The target was a bacterial protein containing a heavy-metal-associated (HMA) domain, and the binder was an antibody Fv.

Target sequence: MNDLTFAVSGLTCQGCVRSVTKAIQKSDPQAQVEVNLDEMKLKAQTQLSAAELQARIEAAGFSGHEIAV

Starting design: VH: QVQLVQSGAEVKKPGASVKVSCKASGYTFTFADISWVRQAPGQGIEWMGWIIPDNGNANYAQKVQGRVTMTTDRSTSTAYMDLRSLRSDDTAVYYCARYGPEPISRGRLSKAKFVWGQGTTVTVSS VL: DVVMTQSPLSLPVTLGQPASISCRSSQSLVDSDGNSRLNWFQQRPGQSPRRLIYKASNRVSGVPDRFSGSGSGTDFTLKISRVEAEDVGFYYCMQMVEIPYTFGGGTKVEIK

In silico complex, binder last:
Amino acid sequence: MNDLTFAVSGLTCQGCVRSVTKAIQKSDPQAQVEVNLDEMKLKAQTQLSAAELQARIEAAGFSGHEIAV
Amino acid sequence: QVQLVQSGAEVKKPGASVKVSCKASGYTFTFADISWVRQAPGQGIEWMGWIIPDNGNANYAQKVQGRVTMTTDRSTSTAYMDLRSLRSDDTAVYYCARYGPEPISRGRLSKAKFVWGQGTTVTVSS
Amino acid sequence: DVVMTQSPLSLPVTLGQPASISCRSSQSLVDSDGNSRLNWFQQRPGQSPRRLIYKASNRVSGVPDRFSGSGSGTDFTLKISRVEAEDVGFYYCMQMVEIPYTFGGGTKVEIK
Repeated sequence: MNDLTFAVSGLTCQGCVRSVTKAIQKSDPQAQVEVNLDEMKLKAQTQLSAAELQARIEAAGFSGHEIAV
Repeated sequence: QVQLVQSGAEVKKPGASVKVSCKASGYTFTFADISWVRQAPGQGIEWMGWIIPDNGNANYAQKVQGRVTMTTDRSTSTAYMDLRSLRSDDTAVYYCARYGPEPISRGRLSKAKFVWGQGTTVTVSS
Repeated sequence: DVVMTQSPLSLPVTLGQPASISCRSSQSLVDSDGNSRLNWFQQRPGQSPRRLIYKASNRVSGVPDRFSGSGSGTDFTLKISRVEAEDVGFYYCMQMVEIPYTFGGGTKVEIK
């Protein structure tokens, strides 16, 4: 179980939050995803690696970069 | 400091194309989206679309779909808006705008902020 | 598309007096966190737009406190408690809940 934090470009609306959450949960149905729309920041508790999580974000049409915590 | 500097004014004939540039500095270019808006003389603001610089995905307003292409050049931190088949009602000031956060410290981001370019006047006349 | 309707279109104001601008949306702007995703922008003559208010009532850092926003859901108000000469220009509301983002038609504030 990884705690990952990403800055996500394109994450500006409520529909965007639903899309990216679904894309992540398709690969990890137990993933817990929080989005802060004000910071365009995604936090995930997931079994996915950072590279896998980035790929899920990109599959939803957004662009993510892991930020250090 | 975040800054967007646009290319200069253009005068075009109907049917021509225009490509406006928007050079970004003061932040990591791939961290924020670039939007394009326009404002016809004496009119309100119309959102034209936006692009994600990191992956090149663009979203266009329906009214300009098919006539506009938005691109970026990551090596020069520059966004472009190319509008084709110009009509007289495309006469406007065109703005690029950045919307996104800034890193503050490790693991912390600012609230997303707008920064606007200075505007580019495009005049379409016979 | 979400339609944003502003009133009045023109607002002549005496220096030092309050000003009030209305914005109404064709659908709720409330996000899943309960925040209304409504912005207010100022555009001074010859300048680019500048954001004053976000999430209906939050003032952007550096914006004078004579500017305040209120409202939620579909009905919003920008108030200037005492208009100064530098407040002349256009004011726009803008929703950021659905793409495409849409602006109100604008309100011209001028000194009479």

The site covered a loop and adjoining helix from G10 to R18, a second loop at L37 to E39, and nearby strand and loop residues including S9, M40 and G61 to H65. Binder residues are labelled VH or VL and numbered sequentially along each chain, without a standard antibody scheme; unlabelled residues belong to the target. All structures and binding effects described here were predicted by computation, and none was measured in a laboratory. Each mutant was built from, and compared with, the working design, the most favorable sequence up to that point.

VH R106N left predicted affinity about unchanged. The arginine, in CDR-H3, had rested against A68, whereas the shorter asparagine found no steady partner. Elsewhere, VL contacts with Q14 and R18 appeared and VH contacts with M40, H65 and I67 faded, so gains and losses may have balanced. The starting sequence remained the working design.

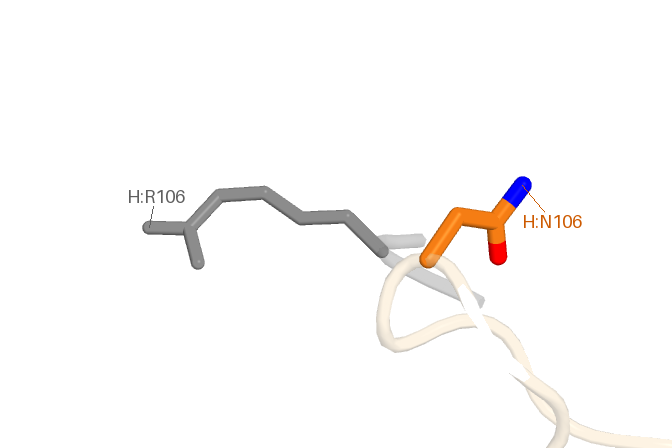
VH R106N, with the old binder laid onto the new pose and no target residue near enough to draw; in close-ups, old side chains are gray, new ones orange and target residues blue. In every panel, a dashed line is a polar contact in that particular model; the text counts only contacts that most of the models share.

VH D54S/L109M also made little difference to predicted affinity. In CDR-H2, the aspartate had hydrogen-bonded to S63 but lay close to the negatively charged E58; serine removed that charge conflict and bonded to E58 instead. In CDR-H3, the leucine had packed against K41 and I67, while methionine only grazed A7 and I67. Several VH contacts with S9 and G10 also disappeared, perhaps offsetting any electrostatic relief. Neither substitution was kept.

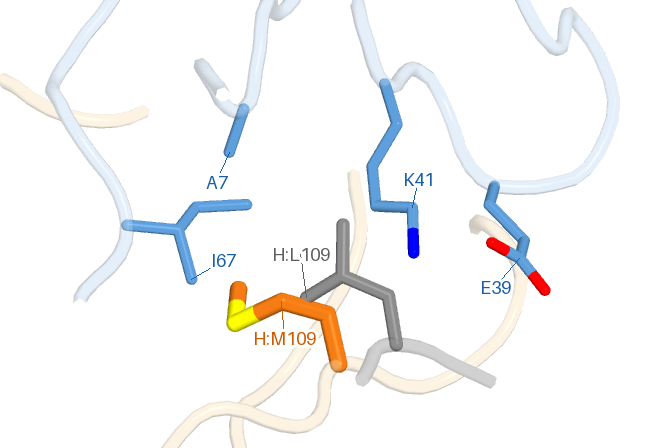
VH L109M with target residues A7, E39, K41 and I67.

With VH R106Y, predicted affinity held steady. The tyrosine barely reached A68, and VH F31 lost its contact with H65. Since arginine, asparagine and tyrosine fared alike, this side chain probably contributed little, and the arginine stayed.

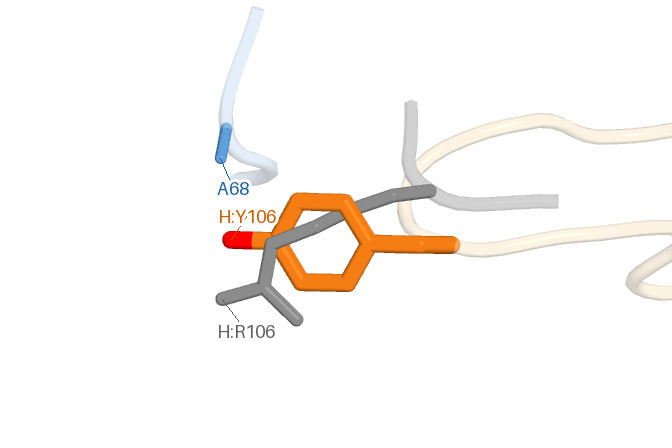
VH R106Y near A68, with the old binder laid onto the new pose.

VL V97Y increased predicted affinity. The valine, in CDR-L3, had only brushed C13 and Q14. Tyrosine packed against Q14 and formed a backbone-to-backbone hydrogen bond with it. Any residue at this position has a backbone, so the ring probably helped by supplying a broad surface that settled the loop against the helix. Although VH F31 again left H65, this mutant became the working design.

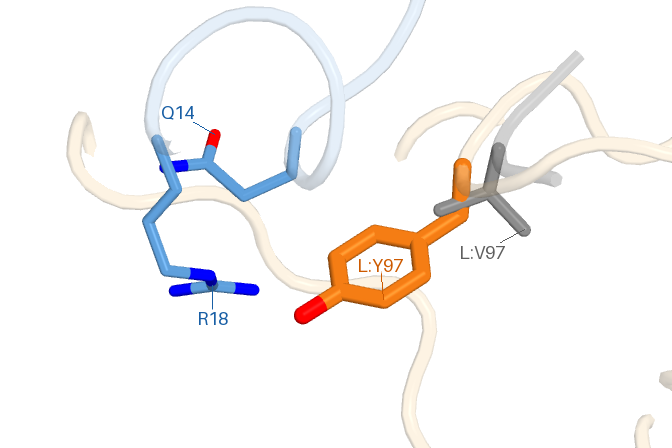
VL V97Y with Q14 and R18.

The pair VH F31L and VL K55R brought another increase in predicted affinity. In CDR-H1, the phenylalanine no longer had a steady contact; leucine lightly touched S9, and the neighboring VH T30 gained a hydrogen bond to S9 through its backbone. In CDR-L2, arginine preserved the lysine's packing and salt bridge with D38. Its flat guanidinium group can pair well with a carboxylate, but either substitution could have supplied the benefit. Both were carried forward.

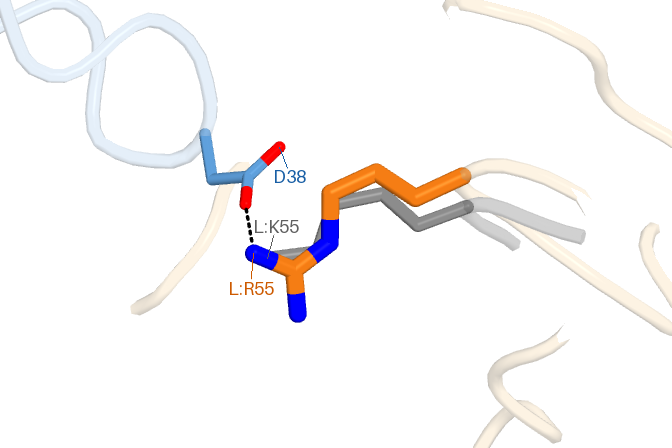
VL K55R beside D38.

VL S32T had no clear effect on predicted affinity. Threonine retained both the side-chain and backbone hydrogen bonds that this CDR-L1 serine made to Q14, and added some packing against it. The shared hydroxyl apparently did what was needed, and serine was retained.

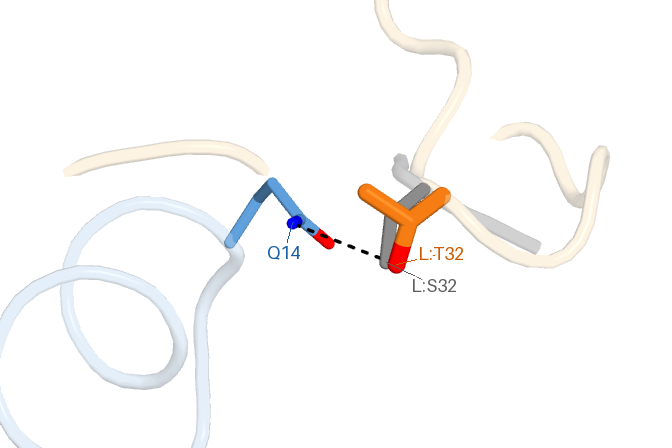
VL S32T beside Q14.

For VL D31G/Y101F, predicted affinity increased. Glycine gave up most of the aspartate's packing against Q14 while removing a negative charge from CDR-L1. In CDR-L3, phenylalanine traded the tyrosine's hydrogen bond to T12 for packing against T12 and C13. VH L109 also picked up A7 and K41, and VL Y54 met D38. Shedding polar groups that are costly to bury may have allowed a closer fit, though the two effects could not be separated. Both substitutions entered the working design.

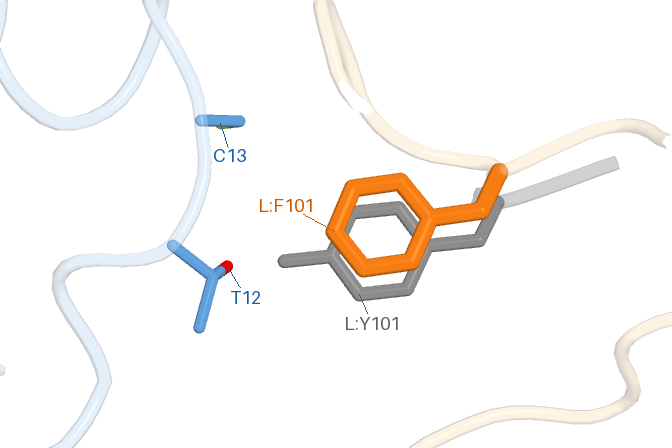
VL Y101F with T12 and C13.

Combining VH D33K with VL Y97E caused a large decrease in predicted affinity. The aspartate, in CDR-H1, had hydrogen-bonded to the backbone of G10, and the tyrosine had lain against Q14. The mutant could not be placed on the target with confidence, so its contacts offered no explanation. Reversing one charge and replacing an aromatic ring with another charge may have disturbed both patches. The pair was discarded.

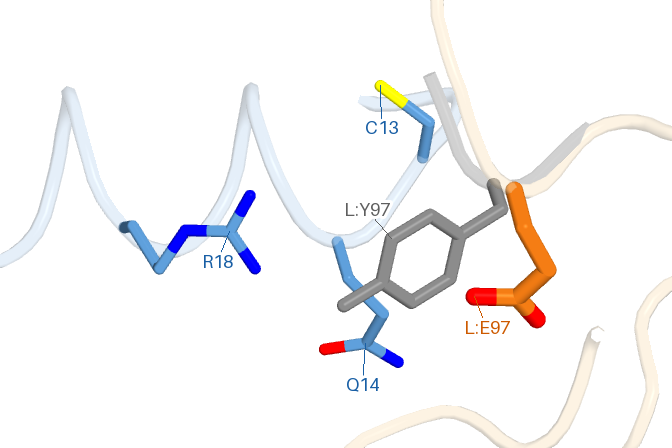
VL Y97E with C13, Q14 and R18, in an uncertain pose.

VL G31D/R37E decreased predicted affinity. The restored aspartate packed against Q14 again, but the glutamate, also in CDR-L1, barely reached L37, where the arginine had packed. Contacts from VH L109 to K41 and from VL F101 to C13 were lost too. A carboxylate near the acidic D38 was a plausible liability, although undoing the glycine substitution may also have cost something. The working design stood.

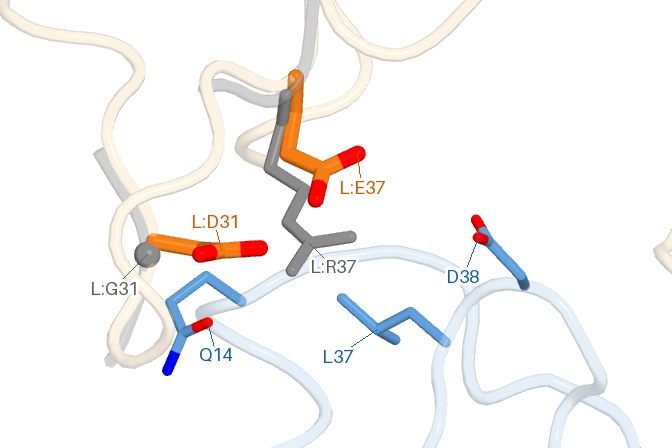
VL R37E and G31D with Q14, L37 and D38.

VH D33I, on its own, increased predicted affinity. Isoleucine gave up the hydrogen bond to the G10 backbone and packed against T12. A buried aspartate must shed tightly held water, and a hydrogen bond may not repay that cost, so a branched hydrocarbon probably suited this spot better. The gain came despite lost contacts elsewhere, including those of VL F101 with T12 and VH L109 with K41. Isoleucine was carried forward.

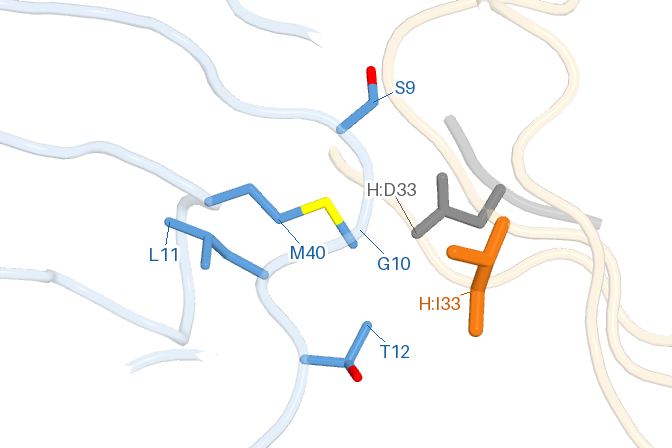
VH D33I with S9, G10, L11, T12 and M40.

Predicted affinity decreased when VH K113T was paired with VL R37D. Neither lysine nor threonine at the CDR-H3 position touched the target steadily. The VL arginine, however, had packed against L37 and, in this working design, formed a salt bridge with D38; aspartate merely skimmed Q14 and L37. Lost packing and like charge near D38 were the likelier causes, though an indirect effect on CDR-H3 remained possible. Neither was adopted.

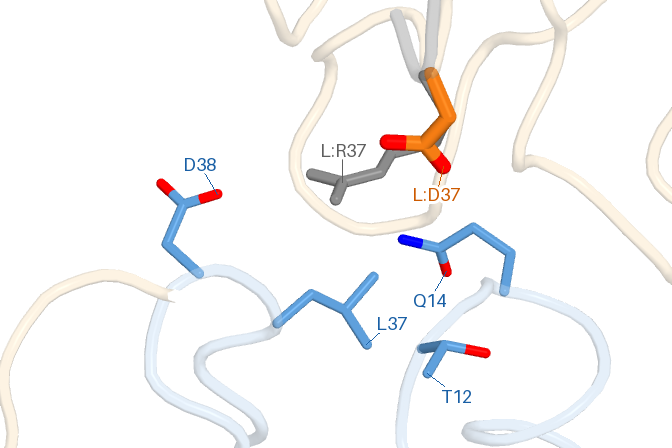
VL R37D with T12, Q14, L37 and D38.

VH N55I/P101V left predicted affinity essentially level. In CDR-H2, isoleucine replaced the asparagine's hydrogen bonds to the G61 and F62 backbone with packing against F62, while staying against S63. In CDR-H3, valine kept the proline's contact with M40 and added E39. The extra packing may simply have compensated for the lost bonds, and the pair was not kept.

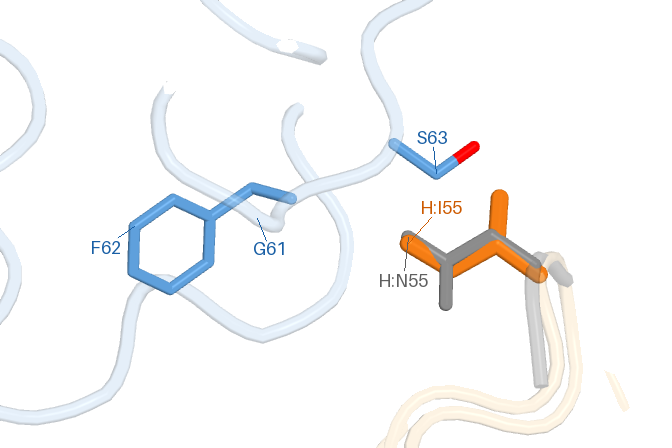
VH N55I with G61, F62 and S63.

VH S110T scarcely altered predicted affinity. Both serine and threonine at this CDR-H3 position only skirted D38 and E39, so the added methyl group presumably had little to press against. Serine stayed.

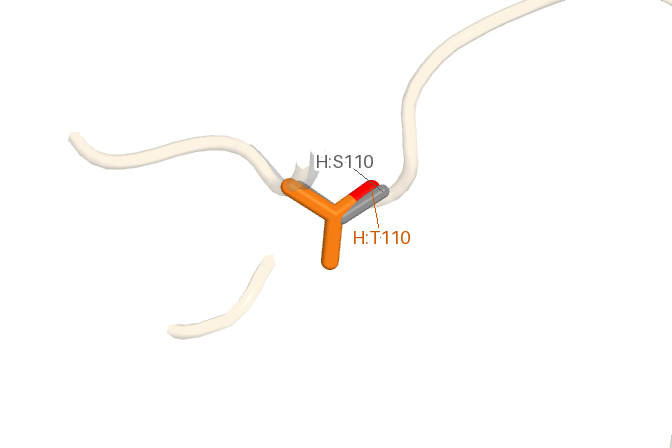
VH S110T, with no target residue near enough to draw.

VL D33N was likewise neutral for predicted affinity. Neither side chain at this CDR-L1 position held a steady contact. VL R37 gained a hydrogen bond to the T12 backbone, but without evident benefit, and the working design was unchanged.

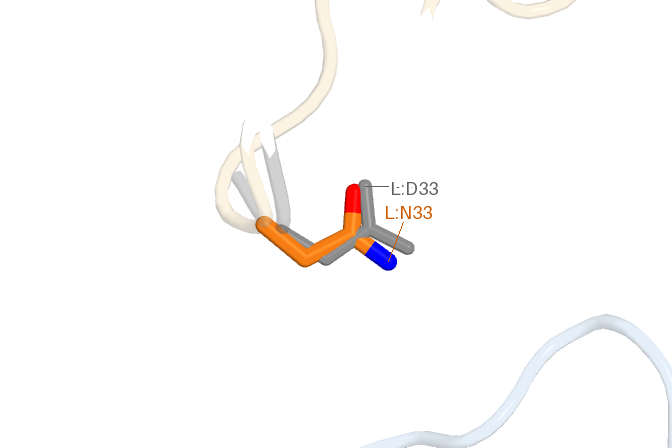
VL D33N, with no target residue near enough to draw.

VL Y97G/E98H produced a large decrease in predicted affinity. In the working design, the tyrosine by now packed against Q14, made backbone hydrogen bonds with Q14 and G15, and hydrogen-bonded to R18, while the glutamate formed a salt bridge with R18. Glycine barely met C13 and Q14, histidine had no steady partner, and VL F101 shifted from C13 to T12. Removing the ring and the complementary charge together seemingly released CDR-L3 from the helix. Both original residues were retained.

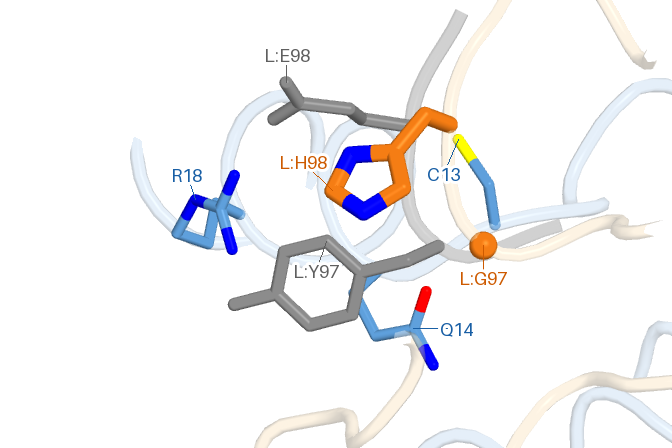
VL Y97G and E98H with C13, Q14 and R18.

After VL R37L, predicted affinity was about the same. Leucine lost the salt bridge with D38 but kept the packing against L37 and added Q14. The salt bridge therefore looked replaceable, suggesting that the earlier glutamate and aspartate mutants had suffered from negative charge, poor packing or their accompanying substitutions. Arginine stayed in the working design.

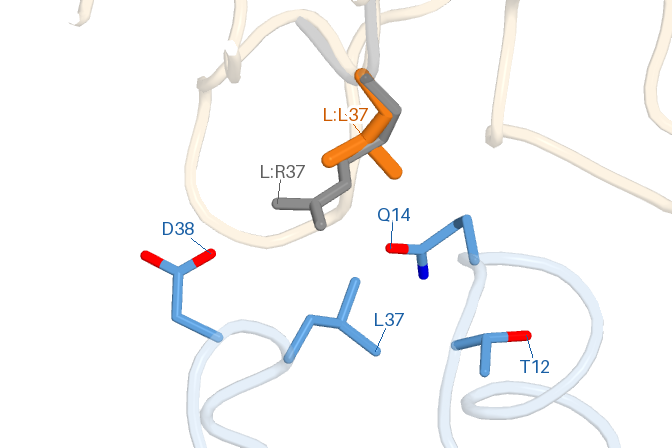
VL R37L with T12, Q14, L37 and D38.

With VH D54T/Y99S came a large decrease in predicted affinity. Threonine kept the aspartate's hydrogen bond to S63 but lost its packing there and its bond to H65. In CDR-H3, the tyrosine had spanned T12 and M40, whereas serine hardly touched M40. Because an earlier mutant had tolerated serine at VH 54, the missing ring was the stronger suspect, though neither substitution was tested alone. The pair was dropped.

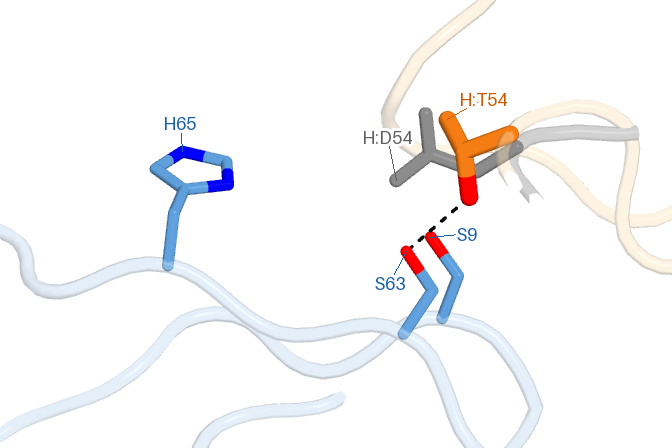
VH D54T with S9, S63 and H65.

VL Y97E by itself decreased predicted affinity. Glutamate lost the tyrosine's packing and hydrogen bonds, only grazed C13, Q14 and G15, and formed no salt bridge with the nearby R18. VL S32 also lost its backbone bond to Q14, and VL F101 moved from C13 to T12. As with valine and glycine, the absence of the ring seemed to leave this loop poorly seated. The decline was smaller than when VH D33K accompanied it, hinting that lysine had added harm, although the working designs differed. Tyrosine was kept.

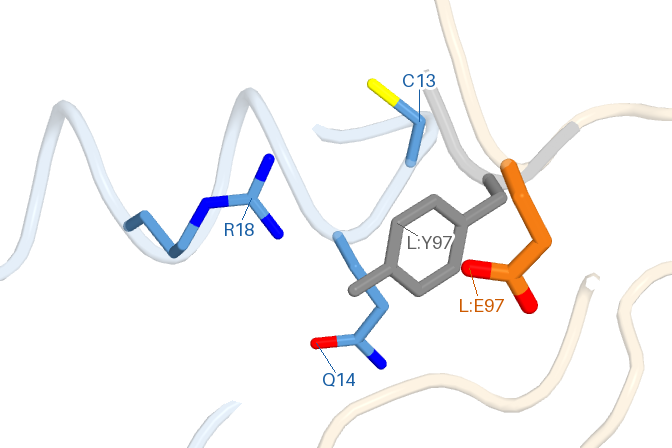
VL Y97E with C13, Q14 and R18.

The best design overall was thus the one reached with VH D33I. It carried VH F31L/D33I and VL D31G/K55R/V97Y/Y101F, had a confidently modelled interface, and showed a large increase in predicted affinity over the start.

Final design: VH: QVQLVQSGAEVKKPGASVKVSCKASGYTFTLAIISWVRQAPGQGIEWMGWIIPDNGNANYAQKVQGRVTMTTDRSTSTAYMDLRSLRSDDTAVYYCARYGPEPISRGRLSKAKFVWGQGTTVTVSS VL: DVVMTQSPLSLPVTLGQPASISCRSSQSLVGSDGNSRLNWFQQRPGQSPRRLIYRASNRVSGVPDRFSGSGSGTDFTLKISRVEAEDVGFYYCMQMYEIPFTFGGGTKVEIK

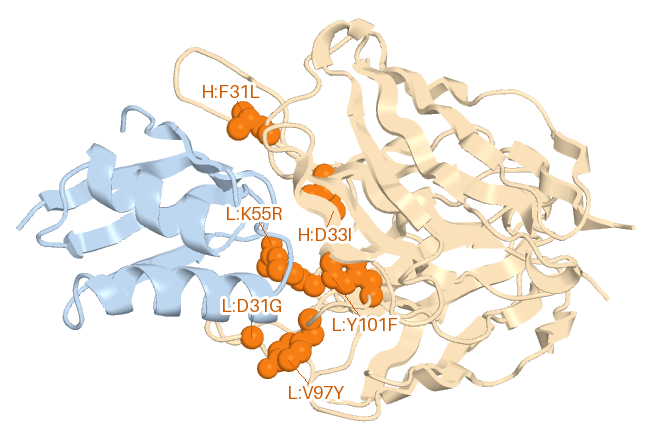
The final complex, with the target pale blue, the binder pale orange and side chains that differ from the start as orange spheres.

For this target, the predictions favored a firm hold on the stretch from G10 to R18. The clearest preferences, each shown by a single substitution, were tyrosine at VL 97 against Q14 and hydrophobic isoleucine at VH 33 against T12. Evidence from paired substitutions also supported aromatic rings at VH 99, over T12 and M40, and VL 101, near C13, along with glutamate at VL 98 facing R18. Around L37 and D38, the modelled interface paired a basic VL 55 with D38 and accepted arginine or leucine at VL 37. Either serine or threonine at VL 32 served Q14, while CDR-H2 supplied hydrogen bonds from G61 to H65 and tolerated some exchange. The predictions argued against glutamate at VL 97 and, less directly, against acidic residues at VL 37, lysine at VH 33, and shrinking the tyrosines at VL 97 or VH 99. The substitutions tried at the peripheral VH 106, VH 110 and VL 33 offered no predicted gain.